# Antibody substitutions at the surface of a phage tail terminator

The binder, an antibody Fv, covers a surface of the Caudoviricetes tail terminator made mainly of one helix and the long loop after it. Nothing here is measured in a lab: structures and outcomes alike are computed predictions.

Target sequence: MTVQIIVPNDAEQAVIDELEARGYADAATIIPETKPQLFFRVLSVGGTQRDLVTDTPTMTIETFATLESTASQTANLVVGLLQAAARSGRMGGVPCYGLQVVSLPQNYPLPSVPTHKRYITTIAPALRRAVVNL

Starting design: VH: QVQLVQSGAEVKKPGASVKVSCKASGYTPEFSRTNWMRQAPGQGLEWMGWIRLLDRRTTYADKFQGRVTFTLDTSISTAYMELSRLRSDDTAVYYCARNTGGDGSGKLEYWGQGTLVTVSS VL: DVVMTQSPLSLPVTLGQPASISCRSSQSLVDINGNNFLHWYLQKPGQSPQLLIYLASNRYSGVPDRFSGSGSGTDFTLKISRVEAEDVGVYYCMQYLGARYTFGQGTKLEIK

HC and LC mark the binder's heavy and light chains, each numbered sequentially rather than by an antibody convention. Every variant is built on the current lead, initially the starting design.

## Variant 1

Given LC D31→N / LC I32→L, predicted binding is greatly improved. Both sit in CDR-L1. LC 31 loses its negative charge and now grazes target G23 as well as R22, while leucine rests against target L81 as isoleucine did. Elsewhere, LC N33 gains a hydrogen bond to target Y24, and HC Y27 and P29 settle against target T34. The benefit may therefore be indirect. This variant becomes the current lead.

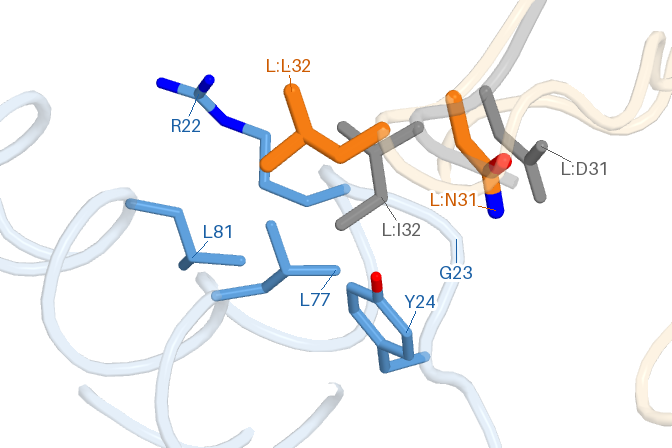
LC D31→N / LC I32→L beside target R22, G23, Y24 and L81, with old side chains gray, new ones orange and target residues blue. These views use one predicted model apiece and draw its polar contacts as dashes; the text follows the consensus of the predictions, so the two can differ.

## Variant 2

With HC E30→D / LC L32→G installed, the antibody is expected to be a superior binder. In CDR-H1, the shorter aspartate gives up hydrogen bonds to the backbone of target E33 and T34, but no longer holds a negative charge close to that glutamate. LC G32 trades packing against target L81 for a backbone hydrogen bond to target Y24. Reduced repulsion or the new bond could explain the gain. Both substitutions are carried forward.

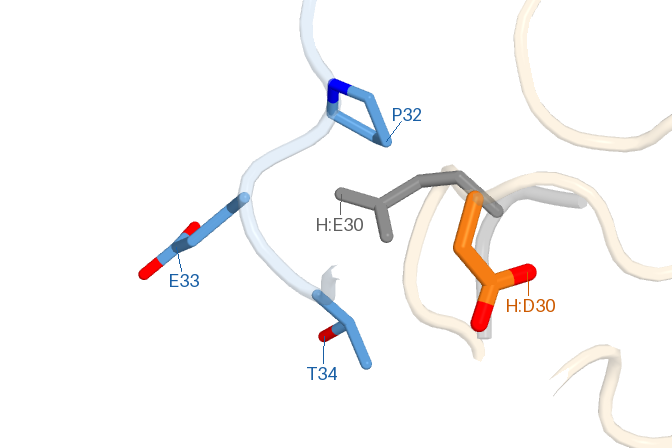
HC E30→D beside target P32, E33 and T34.

## Variant 3

The binder bearing HC T28→N / HC G102→M is predicted to engage the target far less tightly than the current lead. HC 28 loses a faint contact with target T34, HC 102 in CDR-H3 loses its backbone-to-backbone hydrogen bond with target Q37, and the binder shifts. Methionine may be too bulky here, though its effect is not isolated. Neither substitution is kept.

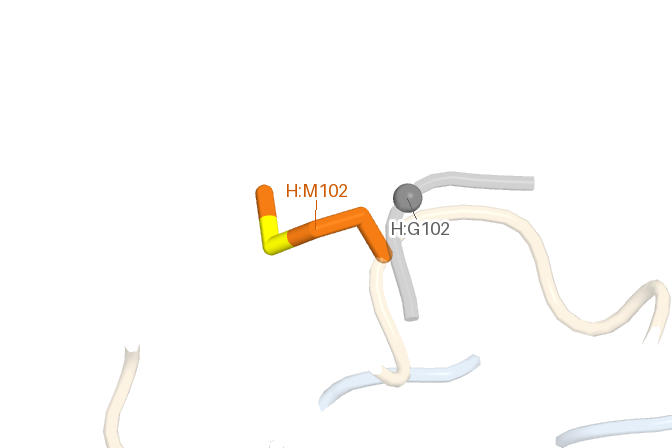
HC G102→M, with the old binder overlaid on the new pose and no target residue near enough to draw.

## Variant 4

The HC G101→S / HC E109→Q variant's modelled binding falls far below the current lead's. Neither CDR-H3 position makes much contact: HC 101 skims target D26 before and after, and HC 109 has no steady partner. However, hydrogen bonds to target Y24, A25 and Q37 disappear while others form. Glycine permits backbone angles that other residues resist, so serine may reshape the loop. The lead stands.

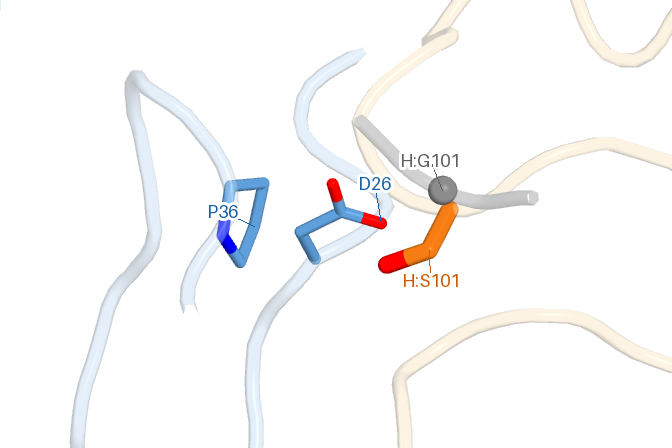
HC G101→S beside target D26 and P36.

## Variant 5

For HC R52→I / LC N31→E, predicted affinity is sharply down. Isoleucine cannot reproduce the CDR-H2 arginine's hydrogen bond to the backbone of target A27. LC N31, which in the current lead bonds to the backbone of target G23 and lies against Y24, gives way to a glutamate leaning on target R22. Losing these backbone anchors plausibly loosens both chains. The pair is dropped.

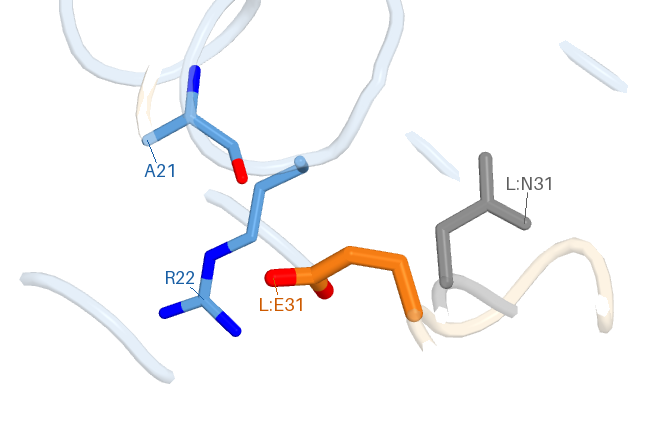
LC N31→E beside target A21 and R22, with the old binder overlaid on the new pose.

## Variant 6

HC R33→N / HC R57→T is expected to impair binding severely. In the current lead, both arginines form salt bridges with target E20, and HC R57 also pairs with target D17. Neutral replacements cannot balance these helix acids, a likely cause of the loss. The variant cannot be placed reliably, so its contacts are unknown. The lead is unchanged.

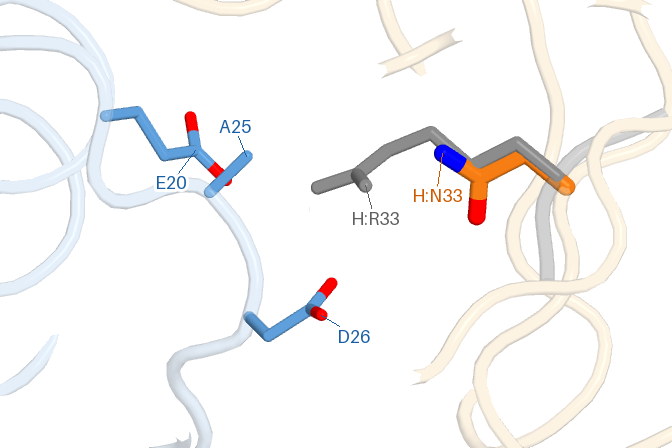
HC R33→N beside target E20, A25 and D26, with the variant overlaid on the earlier pose.

## Variant 7

Given HC R57→K / HC G102→V / LC N31→H, computed binding is greatly diminished. Direct contacts explain little: lysine keeps both salt bridges, though it leaves target Q13, and the other two positions keep their hydrogen bonds. Nearby, however, LC G32 and N33 lose their hold on target Y24. A substitution's neighbours deserve inspection too. None of the three is retained.

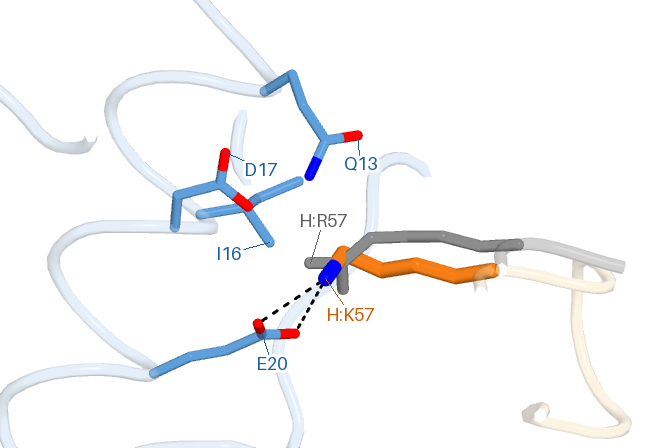
HC R57→K beside target Q13, I16, D17 and E20.

## Variant 8

With HC L54→F / LC F37→I installed, the antibody is predicted to be a far inferior binder. HC F54 in CDR-H2 keeps leucine's contacts with target I30 and P32 and adds A28. In CDR-L1, the smaller LC I37 no longer reaches target G23, and LC N31 loses its bond there. Those losses may outweigh the added packing, or the new ring may fit poorly. The current lead stays.

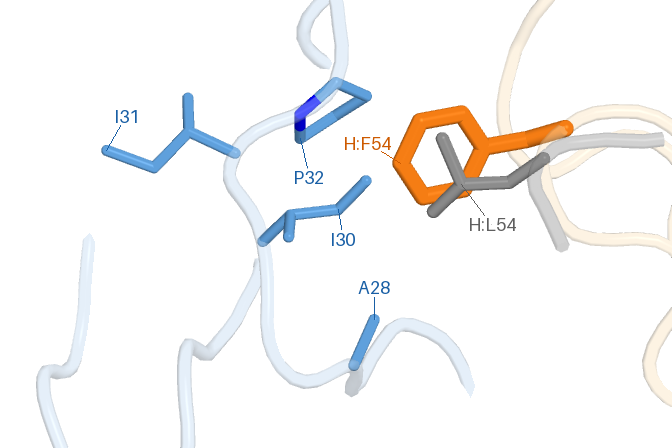
HC L54→F beside target A28, I30, I31 and P32.

## Variant 9

The binder bearing HC G102→A / LC Y96→F / LC L97→F is modelled as engaging the target more tightly than the current lead. In CDR-L3, LC F97 lies against target R22 and G23, which leucine only brushed, and LC F96 keeps its contact with target A25 without the hydroxyl. HC A102 loses the backbone bond to target Q37, but HC G104 gains one to target D26. The broad ring at LC 97 may help, though the credit cannot be divided. All three enter the new lead.

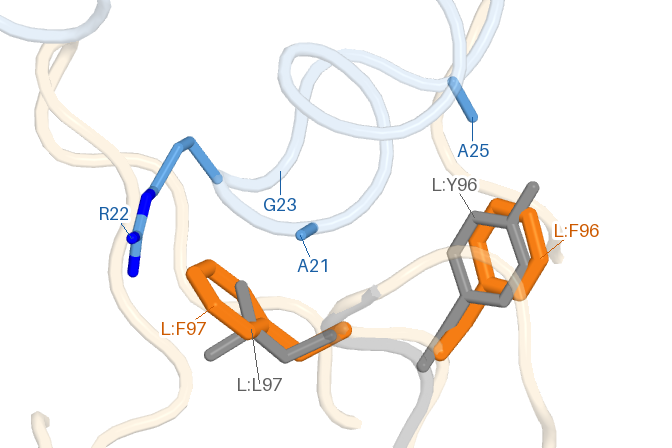
LC Y96→F / LC L97→F beside target A21, R22, G23 and A25.

## Variant 10

The HC R52→Y / HC G101→A variant's predicted binding trails the current lead's by a wide margin. No dependable pose emerges, leaving only the old contacts as clues. Tyrosine replaces the arginine bonded to the backbone of target A27, and alanine may restrict CDR-H3 where it skims target T34, K35 and P36. Both are set aside.

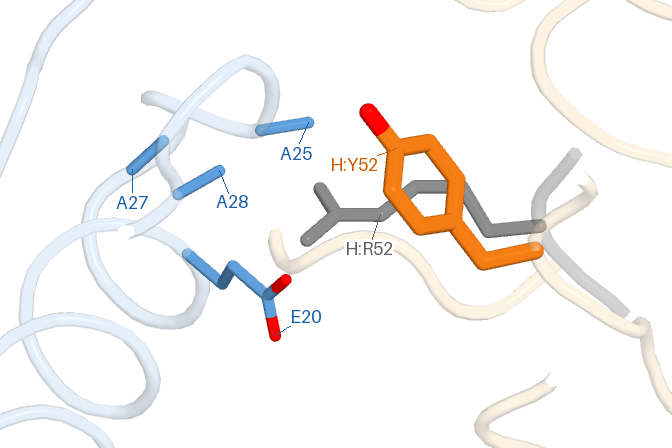
HC R52→Y beside target E20, A25, A27 and A28, with the variant overlaid on the earlier pose.

## Variant 11

For HC R57→H / HC G101→D, computed affinity is down. Histidine, shorter and mostly neutral, hydrogen-bonds to target Q13 but forfeits the salt bridges to D17 and E20. HC R33 also loses its bridge, and HC D101 brings a negative charge close to target D26. Both substitutions appear to worsen the charge match, and neither is carried forward.

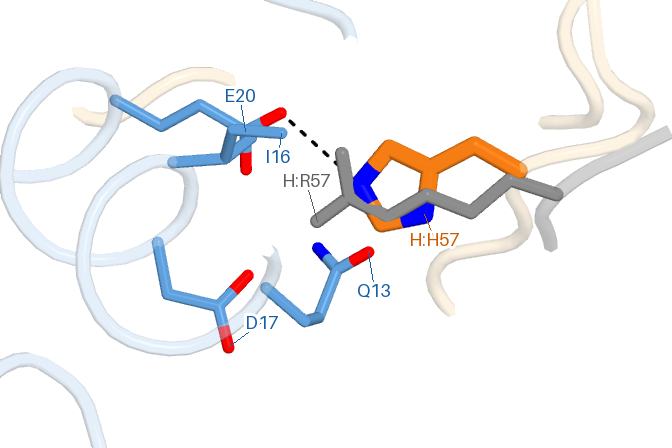
HC R57→H beside target Q13, I16, D17 and E20.

## Variant 12

HC T28→A / HC R52→Q is predicted to impair binding greatly. Alanine loses threonine's contact with target E33. Glutamine can donate hydrogen bonds, yet fails to keep the one to target A27, suggesting that arginine's reach or charge matters. The binder shifts, and HC R57 parts from target D17. The current lead holds.

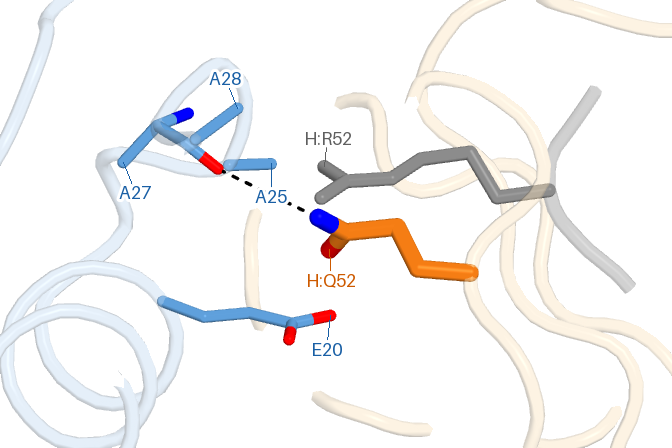
HC R52→Q beside target E20, A25, A27 and A28.

## Variant 13

Given HC F31→R / LC N31→W, expected binding is much diminished. In the current lead, HC F31 nestles among target D26, A27, A28, P32, P36 and F39. Arginine forms a salt bridge with target D26 but abandons most of this largely nonpolar pocket. The binder adopts a different pose, with LC 31 moving from target G23 and Y24 to D17, E18, A21 and G92. These new contacts apparently cannot replace the old fit, and the variant is dropped.

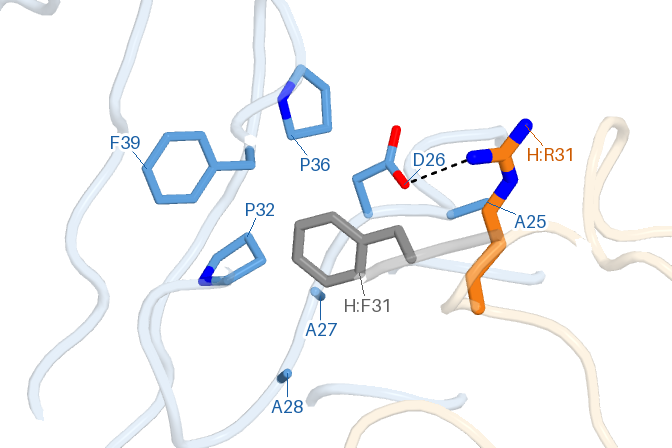
HC F31→R among target D26, A27, A28, P32, P36 and F39.

## Variant 14

With HC F31→M / HC R33→Y / HC A102→L installed, the antibody is predicted to be a much poorer binder. It loses the pocket-filling ring and a positive partner for target E20, and adds bulk near target P36 and Q37. Any of these could hurt, but the pose is too uncertain to reveal new contacts. None is kept.

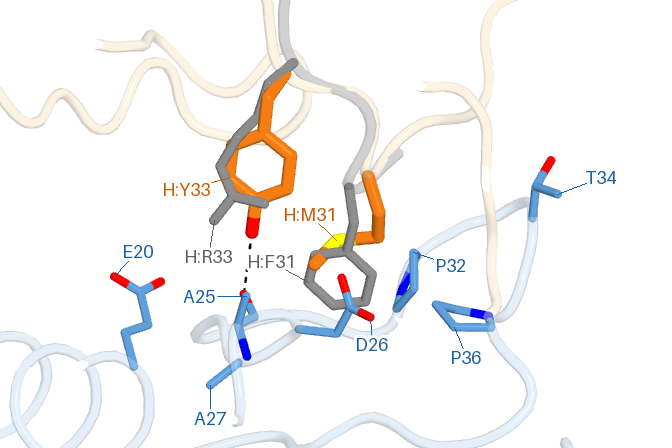
HC F31→M / HC R33→Y beside target E20, A25, D26, P32 and P36.

## The final design

Variant 9 is the overall best, with predicted binding far better than the start's. It carries HC E30→D / HC G102→A / LC D31→N / LC I32→G / LC Y96→F / LC L97→F.

Final sequence: VH: QVQLVQSGAEVKKPGASVKVSCKASGYTPDFSRTNWMRQAPGQGLEWMGWIRLLDRRTTYADKFQGRVTFTLDTSISTAYMELSRLRSDDTAVYYCARNTGADGSGKLEYWGQGTLVTVSS VL: DVVMTQSPLSLPVTLGQPASISCRSSQSLVNGNGNNFLHWYLQKPGQSPQLLIYLASNRYSGVPDRFSGSGSGTDFTLKISRVEAEDVGVYYCMQFFGARYTFGQGTKLEIK

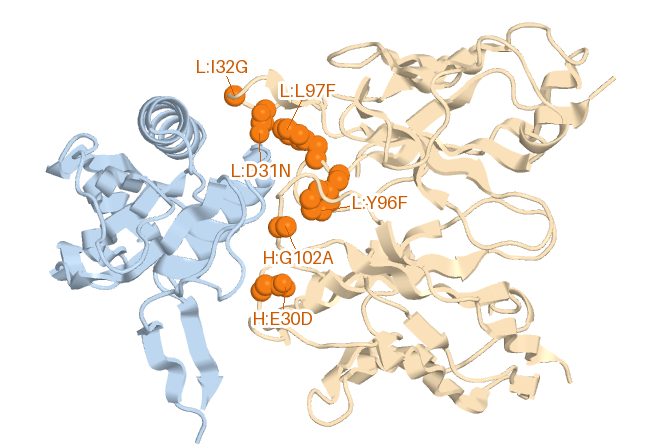
The final complex, with the target pale blue, the binder pale orange and side chains that differ from the start as orange spheres.

## What this target wants

Because substitutions always come in groups here, preferences at single positions are inferences. On the heavy chain, the predictions favor an aromatic HC F31 in the loop's pocket, arginines at HC 33 and 57 facing the helix acids, and HC R52 reaching the backbone of target A27. They also favor a short HC D30, leucine at HC 54, glycine at HC 101 and a small residue at HC 102.

On the light chain, they favor LC N31, G32 and N33 hydrogen-bonding around target G23 and Y24, with phenylalanines at LC 37, 96 and 97.

They disfavor replacing the three arginines, placing acids close to target D26 or E33, and adding bulk at HC 101, HC 102 or LC 31 beyond what the final design carries.